# Replacements in a nanobody against a polyhydroxyalkanoic acid system protein

The surface this nanobody covers is mostly helical, with contributions from strands and a loop, and it mixes aromatic and aliphatic side chains with charged ones. It belongs to a polyhydroxyalkanoic acid system protein from Planctomycetota, possibly a single domain of it.

Target sequence: MKKLEVRVPHELDREEMRRRINDGLEKARAEYGATVGPIQSHWEAEDRIRIMLTVMGMQFNGQIENMGKELVVQLDLPGMASLFASKIQSGIQERLGGLVGSQQA

Starting nanobody: QVQLQESGGGLVQPGGSLRLSCAASGFIDSIIDMRWYRQAPGEEREFVAFIFEVFGGTNYADSVKGRFTISRDNGKNTLYLQMNSLKPEDTAVYFCVATDARGRKSWGQGTQVTVSS

The predicted pose of the binder on its target:
Amino acid sequence: MKKLEVRVPHELDREEMRRRINDGLEKARAEYGATVGPIQSHWEAEDRIRIMLTVMGMQFNGQIENMGKELVVQLDLPGMASLFASKIQSGIQERLGGLVGSQQA
Amino acid sequence: QVQLQESGGGLVQPGGSLRLSCAASGFIDSIIDMRWYRQAPGEEREFVAFIFEVFGGTNYADSVKGRFTISRDNGKNTLYLQMNSLKPEDTAVYFCVATDARGRKSWGQGTQVTVSS
Repeated sequence: MKKLEVRVPHELDREEMRRRINDGLEKARAEYGATVGPIQSHWEAEDRIRIMLTVMGMQFNGQIENMGKELVVQLDLPGMASLFASKIQSGIQERLGGLVGSQQA
Repeated sequence: QVQLQESGGGLVQPGGSLRLSCAASGFIDSIIDMRWYRQAPGEEREFVAFIFEVFGGTNYADSVKGRFTISRDNGKNTLYLQMNSLKPEDTAVYFCVATDARGRKSWGQGTQVTVSS
């Protein structure tokens, strides 16, 4: 099992970051829910959310933590998914970079 | 920033086959999935098939399962839709769609498929 860590700097306060993370998850559920099954999430602490989903029979378990000036994403890559670690890491970086850098939308 | 061009459409009799192609160019590095949609006259656009860039995982609309196959050519940035056992109900303009990591979609211009006896 390979572990990925992605750090994304940001200037958002806690409340806005939480709102954007929740909104981003709802958009992901609308976009991919029929394809990858339920995207499960829960806040484990005020600034840490755990996200779980299944893709092609592989269970992915990750977390996003807001450290105040950056988001830290940790994701365990099961089985064959580890072969695509660089592409998965780049996708997470781009997605979260857009989430933290977007204007009000 | 991604340019998509479909080809391979045409007129075919019921029961026949066609293979659609979609050539992708431009900023293709951040594509995470590719899809086919279709739109018949007077209808809304309808999902047809989906493929993830990573793993090649696929999904299909129920109406085409078992008859249509989505695939990609390794190294050529080309998406395909093999359509077998075609029915008059499959008559539509077929669109290739790419989704990037930020969720932005790029659409092709479409290619007409007409299934007529």

Numbering runs sequentially along each chain and follows no antibody scheme. Every structure and every verdict on binding here comes from prediction, not measurement.

At the start, the binder's CDR2 lies against hydrophobic target residues, CDR3 meets the helix around target E94, and binder R35 and K105 form salt bridges with target E31. Each design modifies the best design so far, and its replacements carry forward only if it improves on that design.

## I to Q at position 31, F to S at position 50

Binder I31 grazes target K87, while F50 rests against target Y32 and T35. Is the Q31, S50 variant a poorer binder than the starting design?

Yes, it is predicted to be far poorer, and it has no reliable pose. Serine probably leaves the space of the ring unfilled, though Q31 may share the blame.

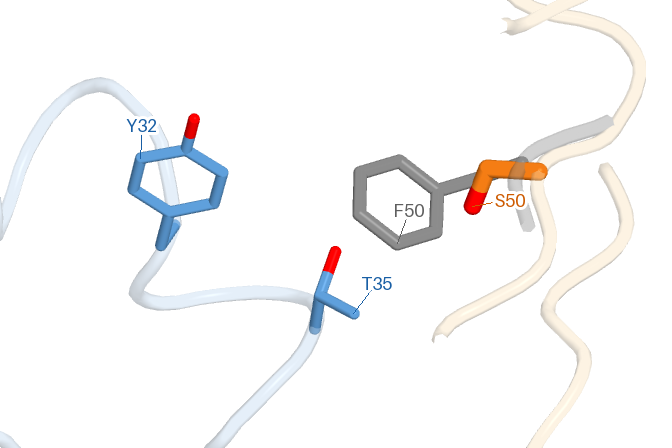
F to S at position 50, laid onto the earlier pose, with the old side chain gray, the new one orange, and target Y32 and T35 blue. Only one of the repeated predictions is pictured each time, with dashes for its possible hydrogen bonds; the text counts only contacts that most of the models share.

## F to H at position 52, E to Q at position 53

Binder F52 lies against target Y32, T35 and V36, and E53 just reaches target K87. So if I introduce H52 and Q53, does binding go down?

Yes, predicted binding drops sharply, and the binder's placement becomes uncertain. Histidine may be too polar for this patch, but its effect cannot be separated from the loss of charge at 53.

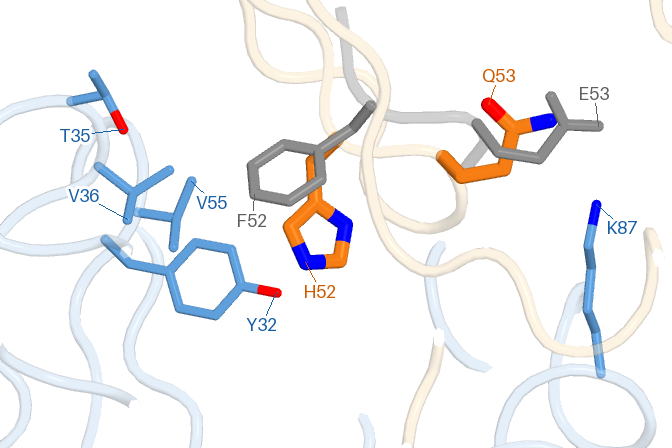
F to H at position 52 and E to Q at position 53, with target Y32, T35, V36, V55 and K87.

## S to N at position 30, F to S at position 55

Binder S30 brushes target E94, whereas F55 sits among target M56, M58, F60, A81 and F84. Do N30 and S55 compromise binding relative to the best design so far?

Yes, they are predicted to compromise it severely, leaving no dependable pose. A small, polar serine in that hydrophobic pocket is the likelier cause, although neither replacement is tested alone.

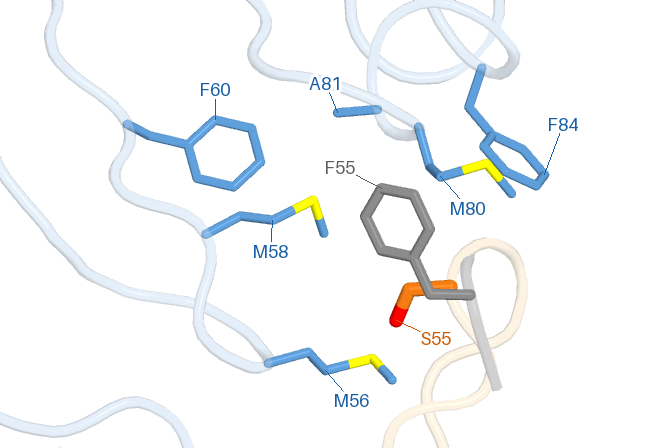
F to S at position 55, overlaid on the earlier pose, with target M56, M58, F60, A81 and F84.

## F to Y at position 52, R to K at position 104

Binder F52 contacts target Y32, T35 and V36, and R104 skims target E94. Are Y52 and K104 a gain-of-affinity pair?

No, they greatly reduce predicted affinity, and no convincing complex emerges. Both changes look conservative, but a buried hydroxyl needs a hydrogen-bond partner, which Y52 may lack. K104 could also contribute.

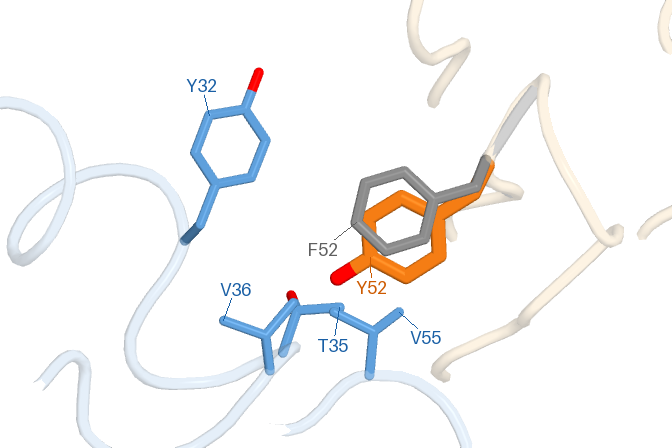
F to Y at position 52, placed on the earlier pose, with target Y32, T35, V36 and V55.

## F to I at position 50

Binder F50 leans on target Y32 and T35. Is the variant with isoleucine there a poorer binder than the best design so far?

Yes, it is a poorer binder in the prediction, with an uncertain pose. Isoleucine is hydrophobic but shorter and branched, so in this background it may fill the space less well.

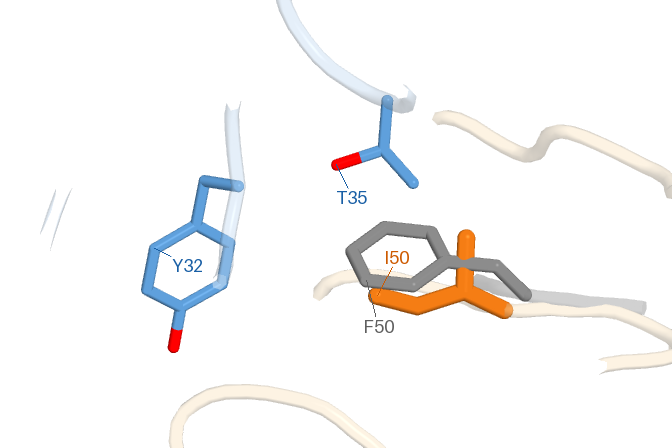
F to I at position 50, with target Y32 and T35.

## I to V at position 31, T to E at position 99

Binder I31 has marginal contact with target K87, as T99 does with target E31 and Y32. So if I introduce V31 and E99, does binding go down?

Yes, computed binding drops steeply, and the binder cannot be placed with confidence. Repulsion between the new glutamate and target E31 is plausible, though shortening binder I31 may matter too.

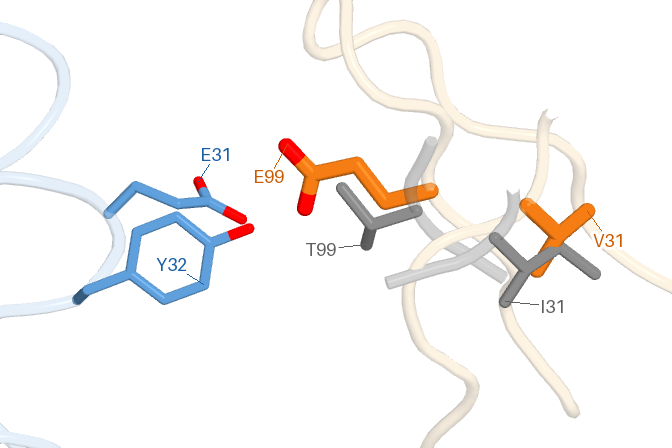
T to E at position 99 and I to V at position 31, laid onto the earlier pose, with target E31 and Y32.

## R to W at position 35

Binder R35 forms a salt bridge with target E31. Does tryptophan here compromise binding?

Yes, it badly compromises modelled binding, and no trustworthy pose remains. Tryptophan cannot supply the positive charge, and its rigid bulk may fit poorly where a flexible arginine lies.

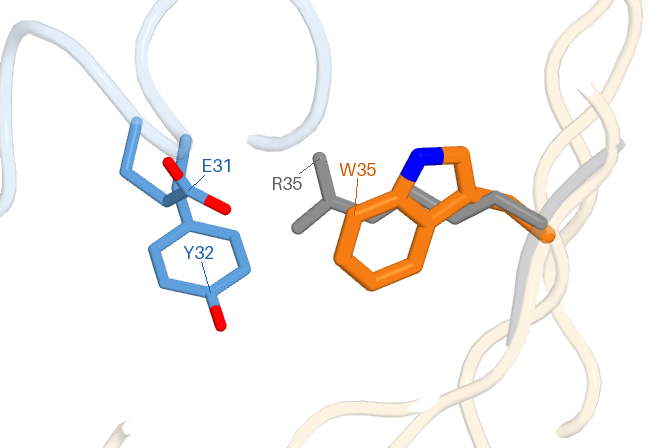
R to W at position 35, overlaid on the earlier pose, with target E31 and Y32.

## N to L at position 59

Binder N59 lightly contacts target A34 and T35. Is leucine here a gain-of-affinity replacement?

No, predicted affinity falls a long way, and the pose is unresolved. Such light contacts do not explain so large a loss.

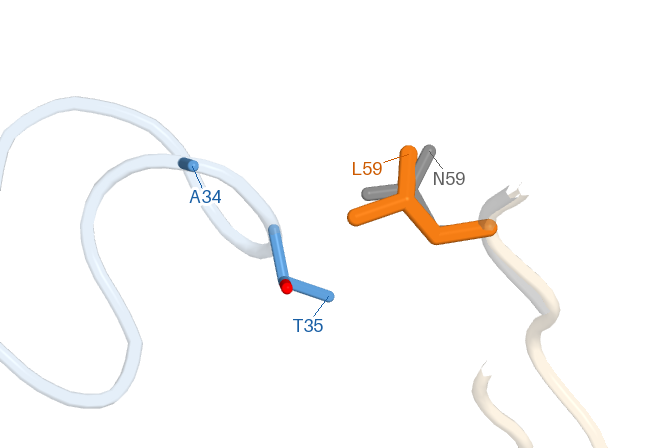
N to L at position 59, placed on the earlier pose, with target A34 and T35.

## V to F at position 54, R to Y at position 102

Binder V54 nestles against target F84 and K87, and R102 lies along target E94. Is the F54, Y102 variant a poorer binder than the best design so far?

Yes, it is expected to be much poorer, with no credible pose. The ring at 54 may crowd the target helix, while Y102 removes a positive charge beside a glutamate. Either could be responsible.

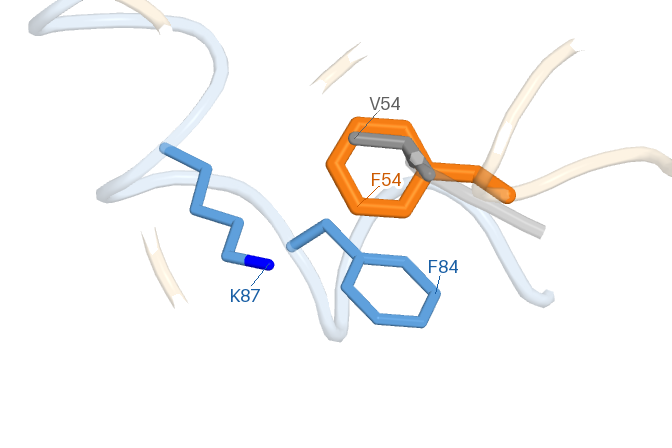
V to F at position 54, with target F84 and K87.

## F to Y at position 55

Binder F55 occupies the pocket of target M56, M58, F60, A81 and F84. So if I introduce tyrosine, does binding go down?

Yes, predicted binding drops heavily, and the complex loses its clear arrangement. The only addition is a hydroxyl, which suggests that the pocket tolerates its polarity or extra length poorly.

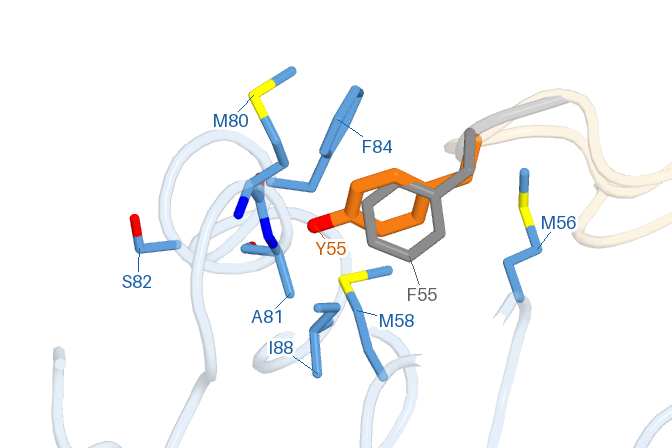
F to Y at position 55, laid onto the earlier pose, with target residues including M56, M58, A81 and F84.

## G to P at position 57

Binder G57, in CDR2, only grazes target M56. Does proline here compromise binding?

No, it is a predicted improvement, and this becomes the best design so far. P57 presses against target M56. Binder I31 gains a backbone hydrogen bond to target K87, V54 shifts from target K87 to I88, and N59 settles against target A34, while F52 loses target T35 and V36. Proline probably helps by adding nonpolar surface and restraining the loop.

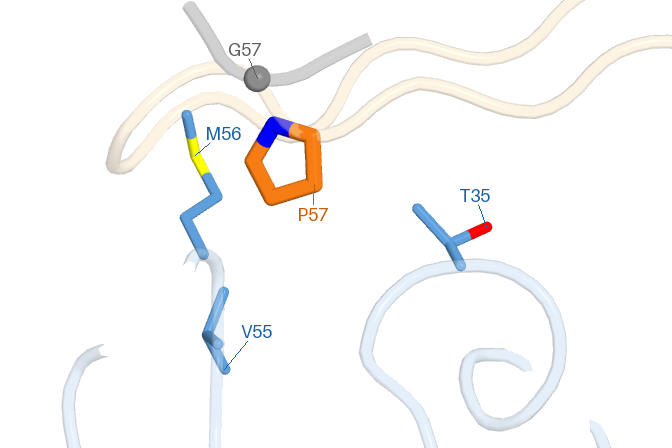
G to P at position 57, with target T35, V55 and M56.

## F to D at position 55

With P57 in place, binder F55 contacts target M58, F60, A81 and F84. Is aspartate at 55 a gain-of-affinity replacement?

No, it sharply reduces computed affinity and gives no reliable pose. Stripping water from a carboxylate is costly, and this nonpolar pocket probably offers little in return.

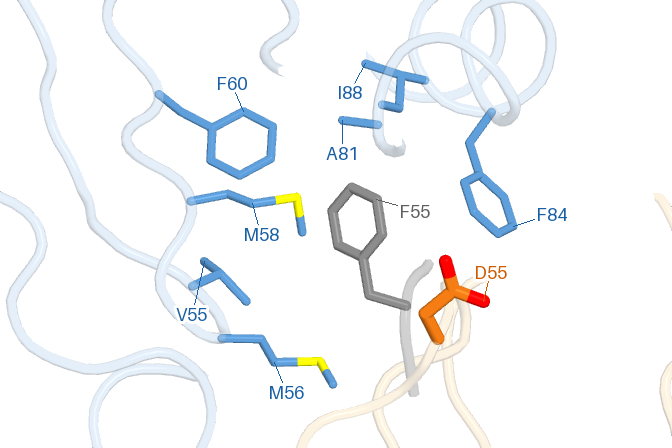
F to D at position 55, overlaid on the earlier pose, with target residues including M58, F60, A81 and F84.

## F to Y at position 55, alongside P57

Binder F55 still faces target M58, F60, A81 and F84. Now that the loop carries proline, is the tyrosine variant a poorer binder than the best design so far?

Yes, it is again predicted to be far poorer, and its placement is doubtful. The same result in both backgrounds strengthens the inference that the hydroxyl does not suit this pocket.

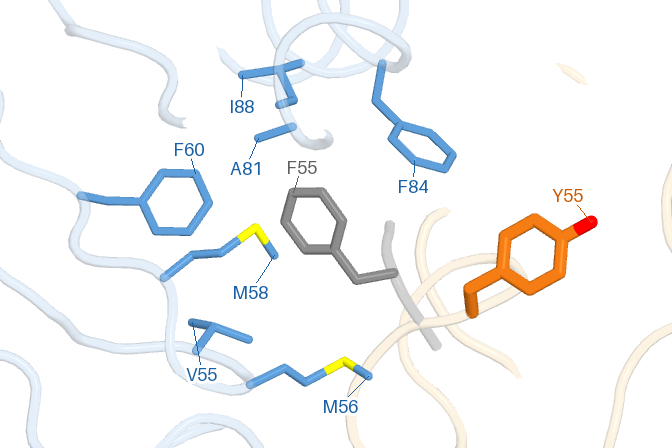
F to Y at position 55, placed on the earlier pose, with target residues including V55, M58, F60 and F84.

## F to M at position 52

In the best design so far, binder F52 rests on target Y32. So if I introduce methionine, does binding go down?

No, predicted binding goes up, and M52 is kept with P57. It trades target Y32 for T35 and V36. Binder R35 fits more closely against target E31 and binder F55 reaches target V55, while N59 loosens from target A34 and T35. A flexible nonpolar chain may follow this helix better than a rigid ring does.

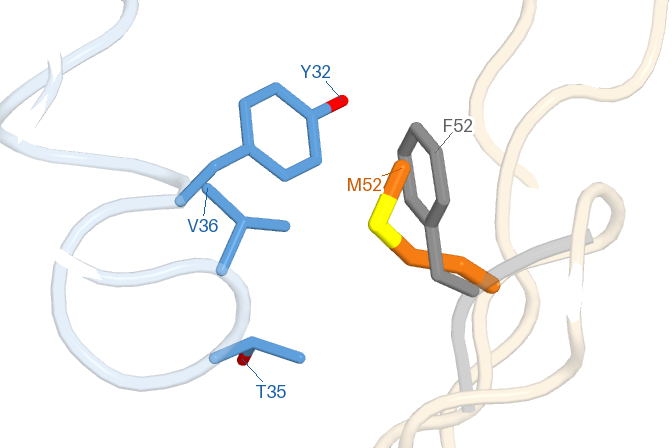
F to M at position 52, with target Y32, T35 and V36.

## F to I at position 50, F to I at position 55

Binder F50 touches target Y32 and T35, and F55 touches target V55, M58, F60, A81 and F84. Does isoleucine at both positions compromise binding?

No, it is a large predicted improvement, and both replacements carry forward. I50 keeps the same partners, while I55 exchanges target A81 for M56. Binder D33 and M52 close in on target Y32 and P57 on target V55, though R35 sits less snugly against target E31.

The smaller hydrophobic side chains may let CDR2 seat more closely. Isoleucine at 50 alone lowers predicted binding in the starting design, so either I55 outweighs it or its effect depends on its neighbours. The credit belongs to the pair.

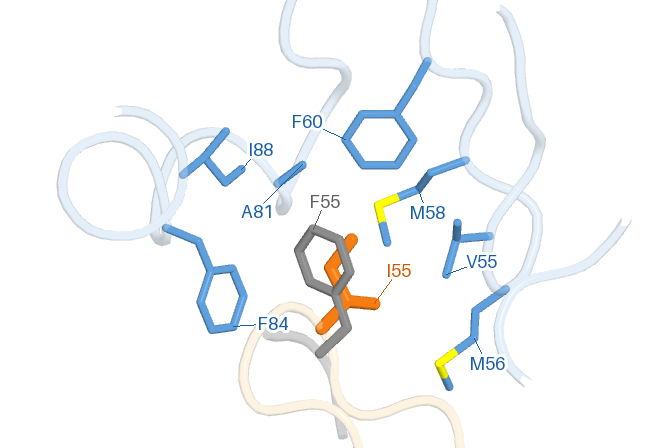
F to I at position 55, with target residues including V55, M56, M58, F60 and F84.

## T to L at position 58

Binder T58 makes glancing contact with target T35. Is leucine here a gain-of-affinity replacement?

No, it greatly reduces modelled affinity. L58 merely brushes target V36, V55 and M56. Binder E53 gains a salt bridge to target K87, but D33 loses its packing against target Y32, and M52 parts from target Y32 and T35. Leucine may displace the loop, at a cost the salt bridge does not repay.

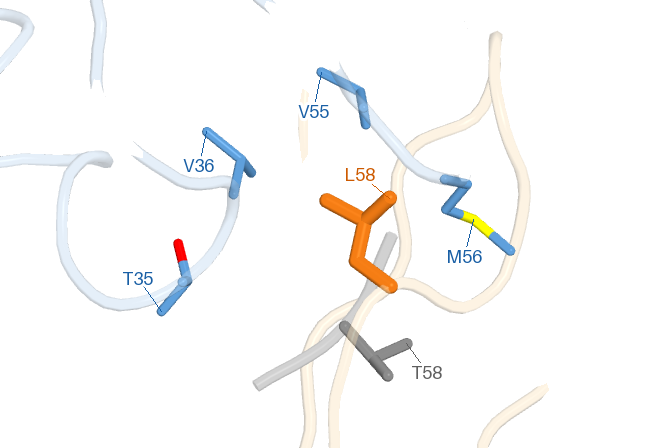
T to L at position 58, with target T35, V36, V55 and M56.

## D to S at position 29, E to L at position 53

Binder D29 makes a backbone hydrogen bond to target K87, and E53 lies against the same lysine. Is the S29, L53 variant a poorer binder than the best design so far?

Yes, it is predicted to be poorer. Neither new residue keeps a consistent contact. Binder I31 also loses its hydrogen bond to target K87, I32 leaves target Y32, and I55 leaves target F84. Removing the acidic side chains near the lysine may loosen this edge, though their separate roles are unknown.

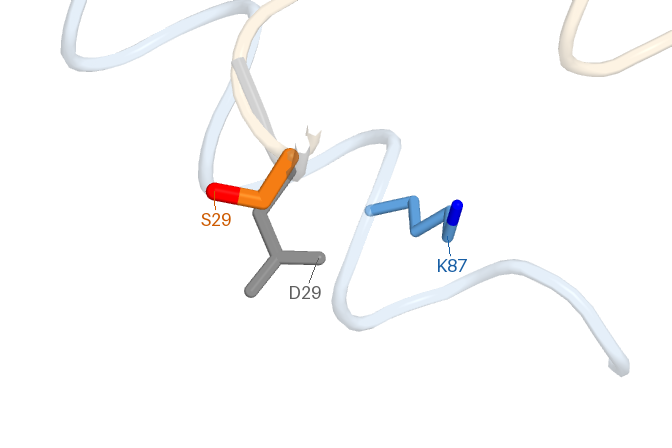
D to S at position 29, with target K87.

## I to D at position 28

Binder I28 just skims target K87. So if I introduce aspartate, does binding go down?

No, predicted binding holds about steady, and the replacement is not kept. D28 is similarly marginal to target K87. Binder R35 gains a hydrogen bond to target Y32, while D33 loses its packing there. Position 28 is probably too peripheral for this change to matter much.

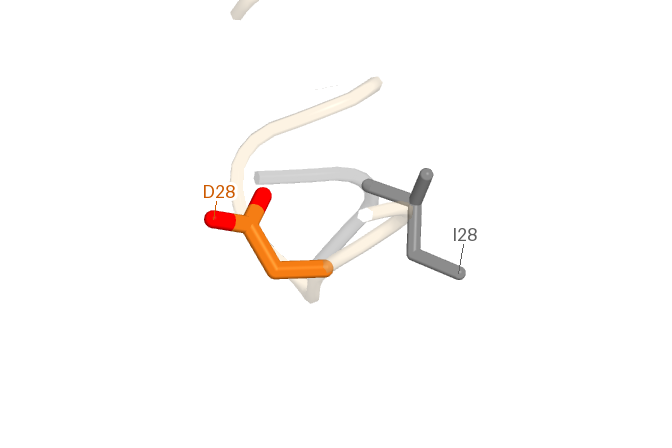
I to D at position 28, with no target residue near enough to be drawn.

## The resulting design

The best design overall carries F to I at position 50, F to M at position 52, F to I at position 55 and G to P at position 57. It is predicted to bind far better than the start, with a confidently modelled interface.

Final nanobody: QVQLQESGGGLVQPGGSLRLSCAASGFIDSIIDMRWYRQAPGEEREFVAIIMEVIGPTNYADSVKGRFTISRDNGKNTLYLQMNSLKPEDTAVYFCVATDARGRKSWGQGTQVTVSS

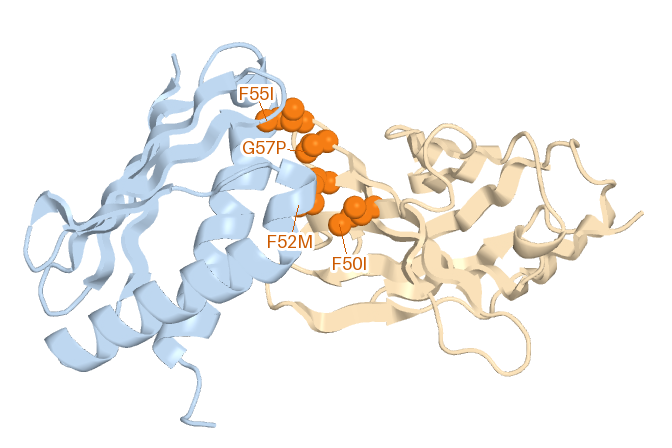
The whole final complex, with the target pale blue, the binder pale orange, and side chains that differ from the start as orange spheres.

## What this target wants from a binder

The predictions favor a nonpolar CDR2 face. Binder I50 and M52 cover the helix around target Y32 and T35, V54 meets target F84, K87 and I88, and P57 lies against target T35, V55 and M56. Binder position 55 needs a hydrophobic side chain for the pocket of target V55, M56, M58, F60 and F84. Isoleucine there, paired with I50, fares best.

Around that face, the predictions favor keeping the charged partners: binder R35 and K105 for target E31, and D29 and E53 near target K87. Backbone hydrogen bonds from binder positions 29 and 31 also hold that lysine, D33 hydrogen-bonds to target Y32, and A101 and R102 cover the helix around target E94.

In the binder, they disfavor a hydroxyl or negative charge at 55, tryptophan at 35, and leucine at 58 or 59, even though the original residues at those last positions make only light contact. Polar rings at 52, serine at 50, aromatics at 54 and 102, and glutamate at 99 also look unfavorable, but that evidence comes only from paired replacements.